Student: A tryptophan sits on a loop at our site on the target, the colicin E5 ribonuclease domain-containing protein from Campylobacter concisus.

The target sequence is: MIYADNDNKLLDNFEFTDKKHANKAIERGWNEKSIENAKQNLIKVGESINRNTGNKSTVYFVDDNQYIVIDNVTNTIVQTSDLNDKDWKVDSGIKNIRSTK

The starting minibinder, of 93 residues, is: SAKYFIKLLKFAAKKKGAKKVREVLELLAKNPDLYQDVIEEVEYGSSQDAIYYLKKEAKKKGDPEYEKIYKAFKDLFEDIGEELEEELEEEEN

Predicted starting complex, target first:
């Protein structure tokens, strides 16, 4: 469903690390619209590190504990919270969380 | 790559003993697809993400072996990820 290249019109501005990461995000309740909304209408922003690449990542919060994580260099979504879990625990590796409003 | 996962294992061995780490790895090794998924959760996220993944998989399967893996991994790693991040920050100074 979600793809690693930019030819998919449904996700033109978004790439996932691979199909497995994309499918996991869909299972967690994310879609193209909610991902775009997170980037445009975030209520908080945080920082983390993509340990696979060593790159810094930006965390876009749509609620106090719901977010997507984007690697700042590859511009790929590397992780998301699970929207089906209203009690999701924010990862302790996310730092410098600050309000954008 | 599994570089961060290996760092996590070494740190856990230092903090909680090599025997406990080996026991968790032996359980994971019996389930190689699950093991690979756990490594990926750690590498793209954290040990916290891997614990959550294991919890969900154990519930889906209803398999006592998966429940055993989840509990063993959680017991070993639930506080280790934050401690390792603190150690890495100190090394970068």
């Amino acid at each position: 469903m979600i793809y690693a290249d930019n030819d998919n019109k449904l996700l033109d501005n978004f790439e996932f690390t691979d199909k497995k990461h994309a499918n996991k995000a869909i299972e967690r309740g994310w879609n193209e619209k909610s991902i775009e909304n997170a980037k445009q209408n975030l209520i908080k922003v945080g920082e983390s590190i993509n340990r696979n690449t060593g790159n810094k990542s930006t965390v876009y919060f749509v609620d106090d504990n719901q977010y997507i994580v984007i690697d700042n260099v590859t511009n790929t979504i590397v992780q998301t919270s699970d929207l089906n879990d209203k009690d999701w625990k924010v990862d302790s590796g996310i730092k410098n969380i600050r309000s954008t409003k | 790559s599994a570089k961060y996962f290996i760092k996590l294992l070494k740190f856990a061995a230092k903090k909680k003993g090599a025997k406990k780490v080996r026991e968790v790895l032996e359980l994971l090794a019996k389930n190689p697809d699950l093991y690979q998924d756990v490594i990926e959760e750690v590498e793209y996220g954290s040990s916290q993400d891997a614990i959550y993944y294991l919890k969900k998989e154990a519930k889906k399967k209803g398999d006592p072996e998966y429940e055993k893996i989840y509990k063993a991994f959680k017991d070993l790693f639930e506080d280790i990820g934050e401690e390792l991040e603190e150690e890495l920050e100190e090394e970068e100074n």

How is each substitution in the binder judged?

Tutor: Its effect is inferred from a predicted complex, so structures and outcomes alike are computed, not measured. Each round is compared with the parent sequence, the best design so far.

Student: What does glutamine 48 to asparagine do?

Tutor: It ranks worse. From helix 4, the glutamine hydrogen-bonds to the target's backbone at Lys89, Val90 and Ser92. A shorter amide may not reach, but the variant cannot be placed reliably enough to tell.

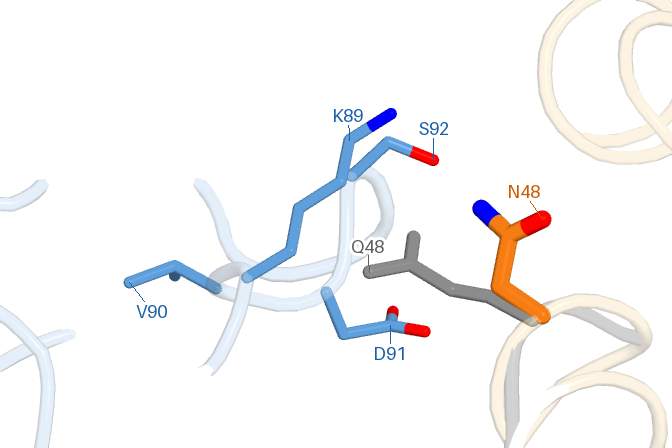
Glutamine 48 to asparagine, overlaid on the parent's pose near target Lys89 to Ser92, with the old side chain gray, the new orange and target residues blue. Only one of the repeated predictions is pictured each time, with dashes for its possible hydrogen bonds; some don't hold up in repeat predictions, and the text doesn't count them.

Student: And serine 46 to glycine?

Tutor: That ranks far better and becomes the parent sequence. This loop position gives up its hydrogen bond to target Asp91, and binder Glu43 loses backbone bonds, but binder Asp49 gains a salt bridge with target Arg28, and binder Tyr44 a backbone bond to target Gln79. Glycine's flexibility may let the flanking helices settle differently.

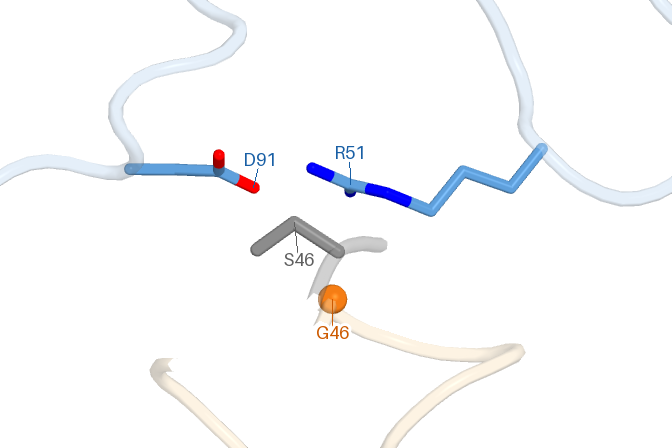
Serine 46 to glycine, with target Arg51 and Asp91.

Student: What about glutamate 43 to isoleucine, aspartate 49 to serine and aspartate 79 to glycine together?

Tutor: The ranking holds about level. The isoleucine rests against target Arg51 and Asn52, which glutamate only grazes, while the serine trades the Arg28 bridge for contacts with target Gln79 and Trp88. Binder position 79 has no lasting contact either way. Gains and losses may cancel, and nothing is kept.

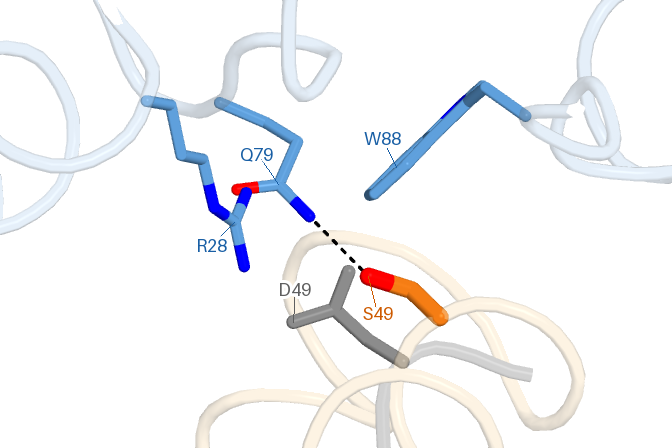
Aspartate 49 to serine, with target Arg28, Gln79 and Trp88.

Student: Aspartate 49 to alanine?

Tutor: It ranks far worse. Alanine touches target Trp88 but cannot pair with Arg28, and neighbouring binder Gln48 loses its bonds to the target's backbone, which may compound the damage.

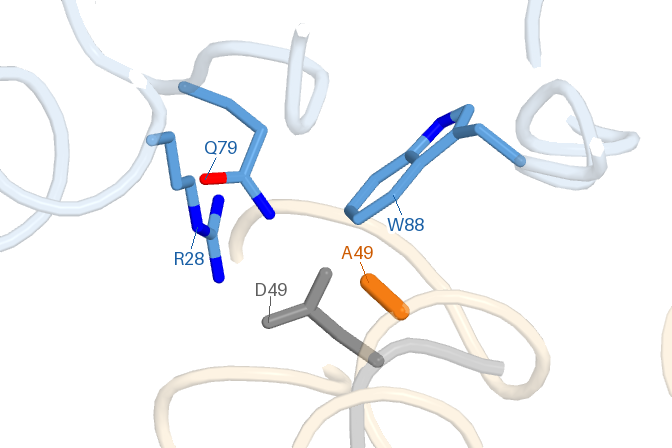
Aspartate 49 to alanine, with target Arg28, Gln79 and Trp88.

Student: How do glutamate 43 to isoleucine, glutamine 48 to asparagine and tyrosine 52 to histidine fare?

Tutor: They rank better, and all three enter the parent sequence. Isoleucine lies against target Arg51 and Asn52, with a backbone bond to the former. Asparagine retains the bond to target Val90. Histidine keeps tyrosine's contacts with target Asp82 and Trp88 and adds a hydrogen bond to Asp85. This round alone cannot divide the credit.

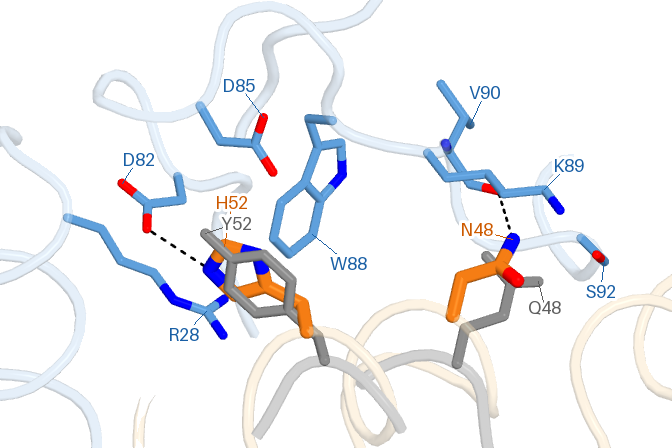
Tyrosine 52 to histidine and glutamine 48 to asparagine, with target Asp82, Asp85, Trp88 and Val90.

Student: Serine 1 to threonine, tyrosine 4 to lysine and lysine 60 to alanine?

Tutor: Together they rank far worse, with no dependable binding arrangement. In the parent sequence, Ser1 bonds through its backbone to target Asn52, Tyr4 leans on target Arg51, and Lys60 has no steady partner. A lysine beside that arginine might be repelled, though the substitutions are not separated here.

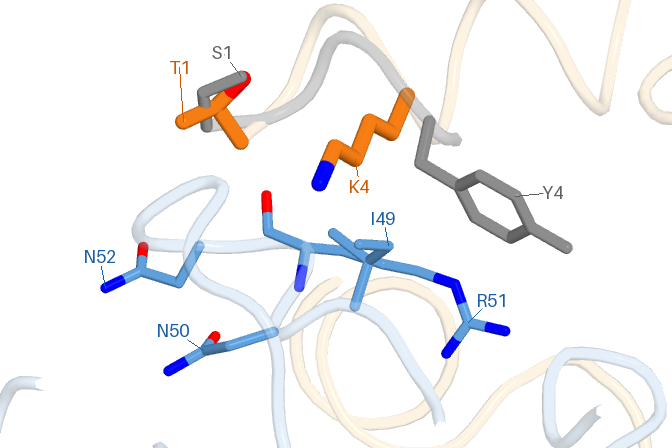
Tyrosine 4 to lysine and serine 1 to threonine, overlaid on the parent's pose near target Arg51 and Asn52.

Student: What of valine 42 to threonine, asparagine 48 to serine and aspartate 49 to glycine?

Tutor: There is little change in rank, so the parent sequence stays. Position 42 still just brushes target Arg51, and serine bonds to the backbone of target Lys89 instead of Val90. Glycine gives up all of aspartate's contacts, perhaps offset by a new backbone bond from binder Gly46 to target Asp91.

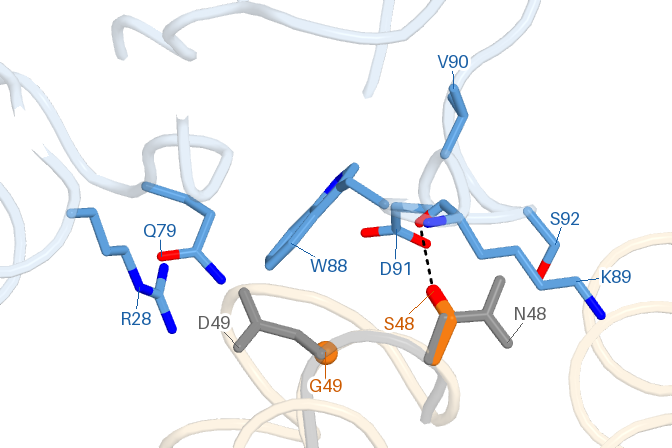
Asparagine 48 to serine and aspartate 49 to glycine, with target Arg28, Trp88, Lys89 and Val90.

Student: Aspartate 49 to phenylalanine?

Tutor: This one ranks far worse, and its placement is uncertain. Aspartate fits among target Arg28, Gln79 and Trp88, where a large ring probably lacks room.

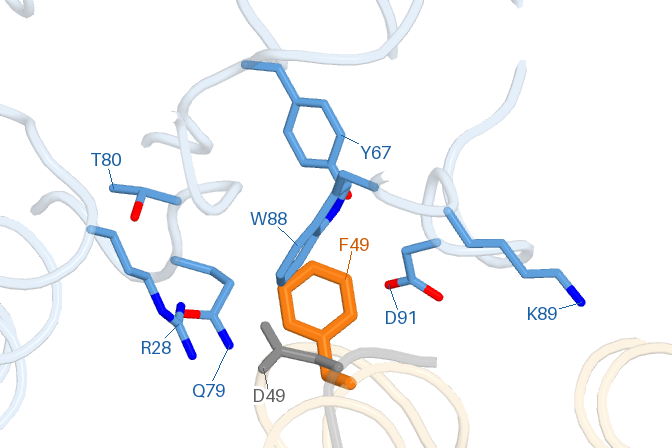
Aspartate 49 to phenylalanine, with target Arg28, Tyr67, Gln79 and Trp88.

Student: And aspartate 49 to phenylalanine with glycine 81 to histidine and glutamate 82 to threonine?

Tutor: Again the design ranks far worse and finds no convincing fit. The added substitutions replace helix 5 residues near target Ser92, and they fail to rescue the phenylalanine.

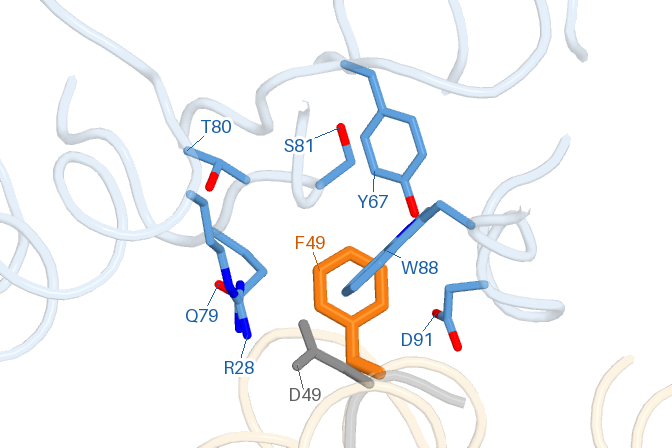
Aspartate 49 to phenylalanine, with target Arg28, Gln79, Ser81 and Trp88.

Student: What happens with tyrosine 44 to asparagine?

Tutor: It ranks about the same and is not kept. The ring's packing against target Thr17, His21 and Val78 goes, but asparagine preserves the hydrogen bond to target Asn52 and touches Gln79, which may compensate.

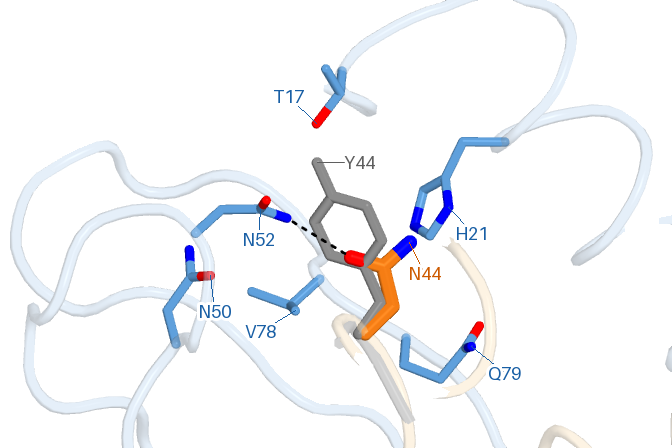
Tyrosine 44 to asparagine, with target Thr17, His21, Asn52, Val78 and Gln79.

Student: Asparagine 48 to arginine?

Tutor: Arginine ranks worse. It still lies against target Lys89 but loses the bond to the backbone of Val90, a plausible cause.

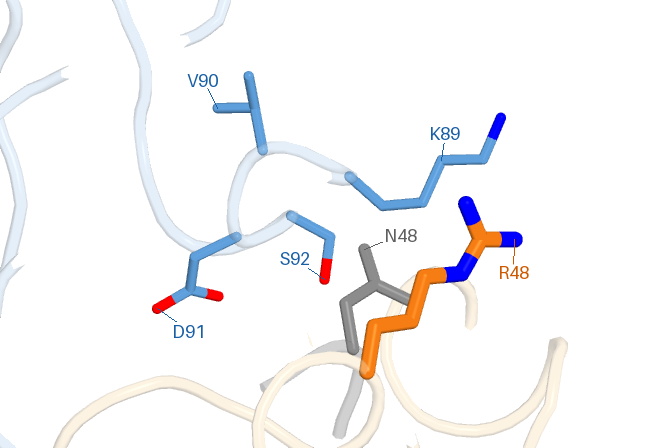
Asparagine 48 to arginine, with target Lys89 to Ser92.

Student: What about asparagine 48 to glutamine, the original residue?

Tutor: Going back ranks worse, and again the bond to target Val90 disappears while the Lys89 contact remains. So asparagine helps here despite hurting the starting design. The preferred length seems to depend on the surrounding substitutions.

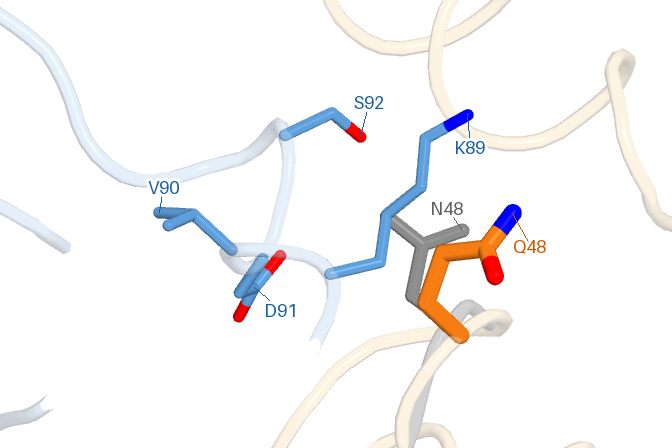
Asparagine 48 to glutamine, with target Lys89 to Ser92.

Student: Aspartate 63 to serine?

Tutor: The rank is essentially unchanged, and the parent sequence stands. Neither residue in this binder loop makes sustained contact with the target.

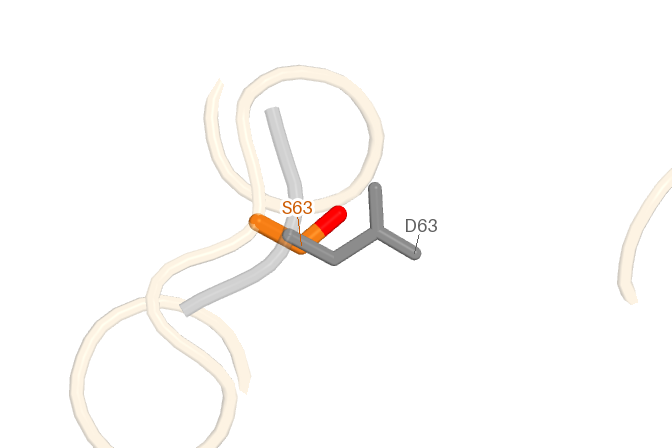
Aspartate 63 to serine, with no target residue near enough to draw.

Student: How does aspartate 49 to alanine do in this parent sequence?

Tutor: Now it ranks about the same, and aspartate stays. Alanine keeps touching target Trp88 while losing the links to Arg28 and Gln79. This time binder position 48 keeps its hold on the target's backbone, which may explain the tolerance.

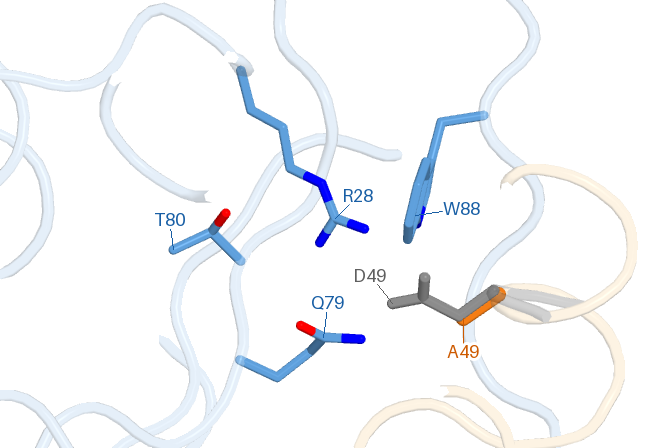
Aspartate 49 to alanine, with target Arg28, Gln79, Thr80 and Trp88.

Student: Histidine 52 to methionine?

Tutor: That ranks far worse. Methionine still meets target Trp88 but loses the hydrogen bonds and packing with Asp82 and Asp85. This acidic patch appears to need a hydrogen-bond donor.

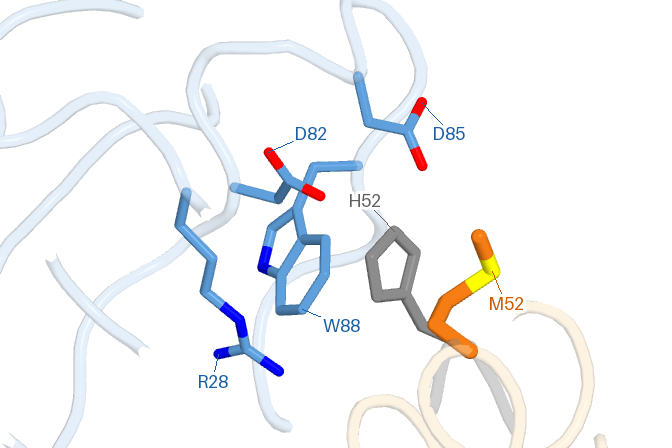
Histidine 52 to methionine, with target Asp82, Asp85 and Trp88.

Student: And aspartate 49 to isoleucine?

Tutor: Isoleucine ranks far worse. It presses against target Gln79 and Trp88 without aspartate's polar bonds, while binder Glu41 and Asn48 lose their bonds to target Gln79 and Val90, respectively. Since this parent sequence tolerates alanine, bulk is the likelier problem than lost charge.

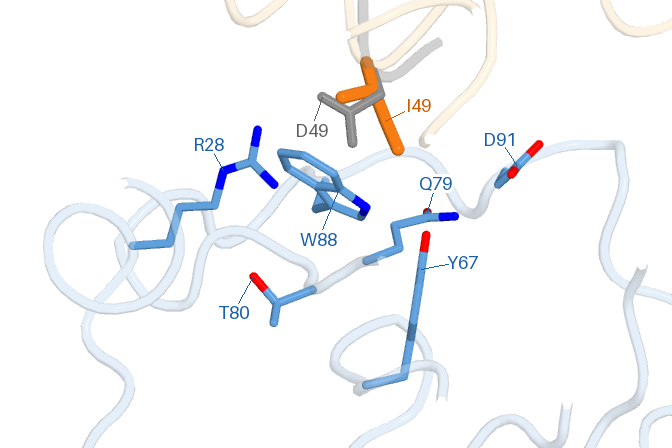
Aspartate 49 to isoleucine, with target Arg28, Gln79 and Trp88.

Student: Tyrosine 44 to leucine, aspartate 49 to glutamate and lysine 60 to glutamate?

Tutor: The combination ranks worse. Leucine retains only the contact with target His21. Binder Glu49 pairs with target Lys24 and Arg28, but binder Asp37 and Glu41 lose their bridges to target Lys20 and Arg28. Position 60 remains without a steady contact. No single substitution can be blamed.

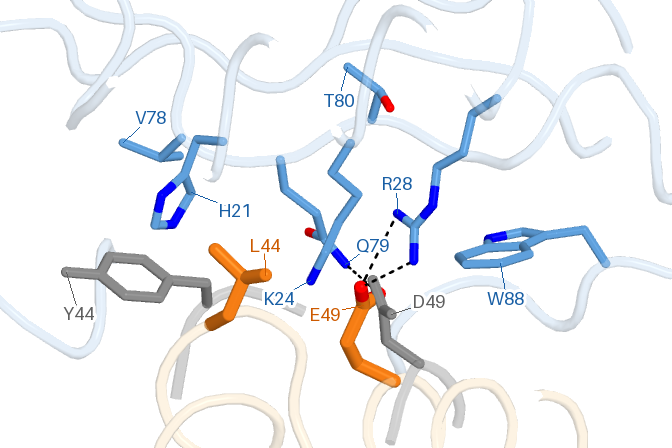
Tyrosine 44 to leucine and aspartate 49 to glutamate, with target His21, Lys24 and Arg28.

Student: Lysine 60 to alanine by itself?

Tutor: It roughly ties with the parent sequence and is dropped. Neither residue engages the target, so the earlier setback involving this substitution probably comes from binder position 1, position 4 or both.

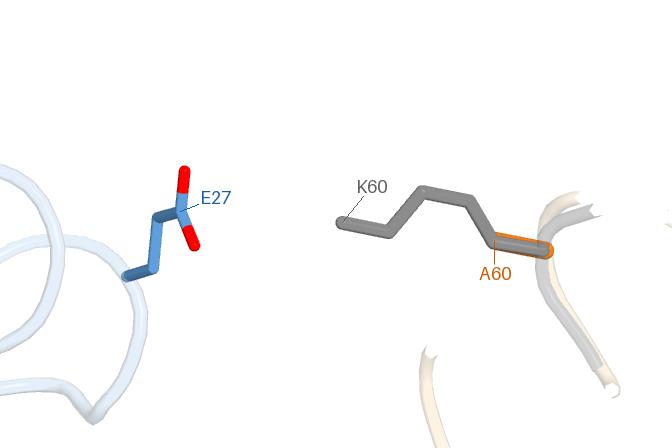
Lysine 60 to alanine, with target Glu27.

Student: Glutamate 82 to aspartate?

Tutor: The two rank about equally, so glutamate stays. It makes a backbone bond to target Ser92, whereas aspartate bonds to and rests on Ser92 and pairs with target Lys89. The contacts do not explain why this brings no gain.

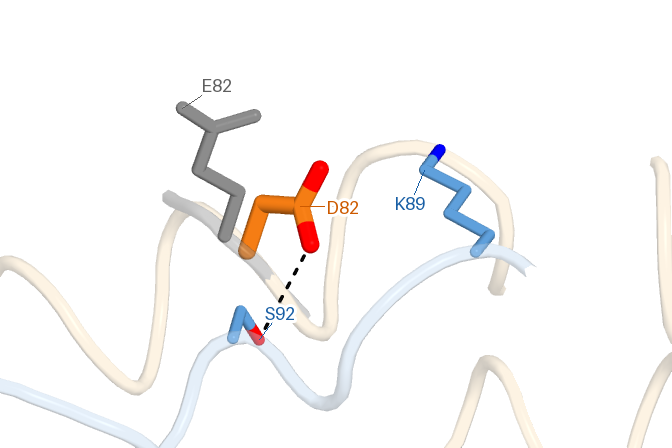
Glutamate 82 to aspartate, with target Lys89 and Ser92.

Student: Which design comes out best?

Tutor: The one carrying glutamate 43 to isoleucine, serine 46 to glycine, glutamine 48 to asparagine and tyrosine 52 to histidine. It ranks far better than the start, with a confidently predicted interface.

Its sequence is: SAKYFIKLLKFAAKKKGAKKVREVLELLAKNPDLYQDVIEEVIYGGSNDAIHYLKKEAKKKGDPEYEKIYKAFKDLFEDIGEELEEELEEEEN

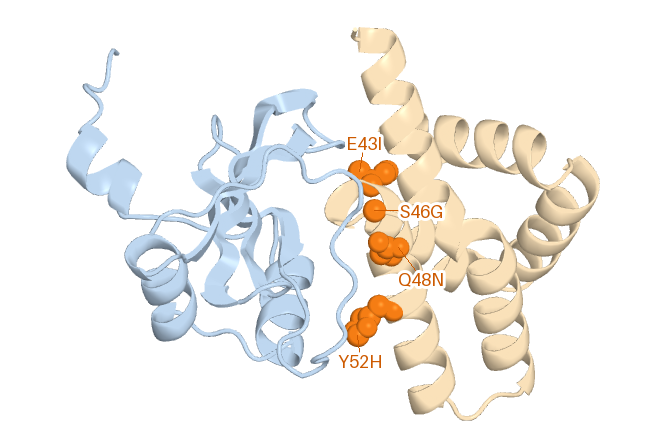
The final complex, with the target pale blue, the binder pale orange and side chains that differ from the start as orange spheres.

Student: So what does this target want from a binder?

Tutor: The predictions favor glycine at loop position 46 and a hydrogen-bonding ring, histidine in the best design, at 52, facing target Asp82, Asp85 and Trp88. In that setting they favor asparagine at 48, reaching the target's backbone. Position 49 suits aspartate, with smaller residues tolerated only in some backgrounds.

Binder Ile43 and Tyr4 lie against target Arg51, though neither is tested alone, and position 44 accepts tyrosine or asparagine, both bonding to target Asn52. Acidic binder residues 37, 40 and 41 meet the target's basic Lys20, Lys24 and Arg28, while 85 and 89 meet its Arg51 and Lys95. The predictions argue against bulky hydrophobic residues at 49, methionine at 52, long side chains at 48 in the final background and, less certainly, a positive charge at 4.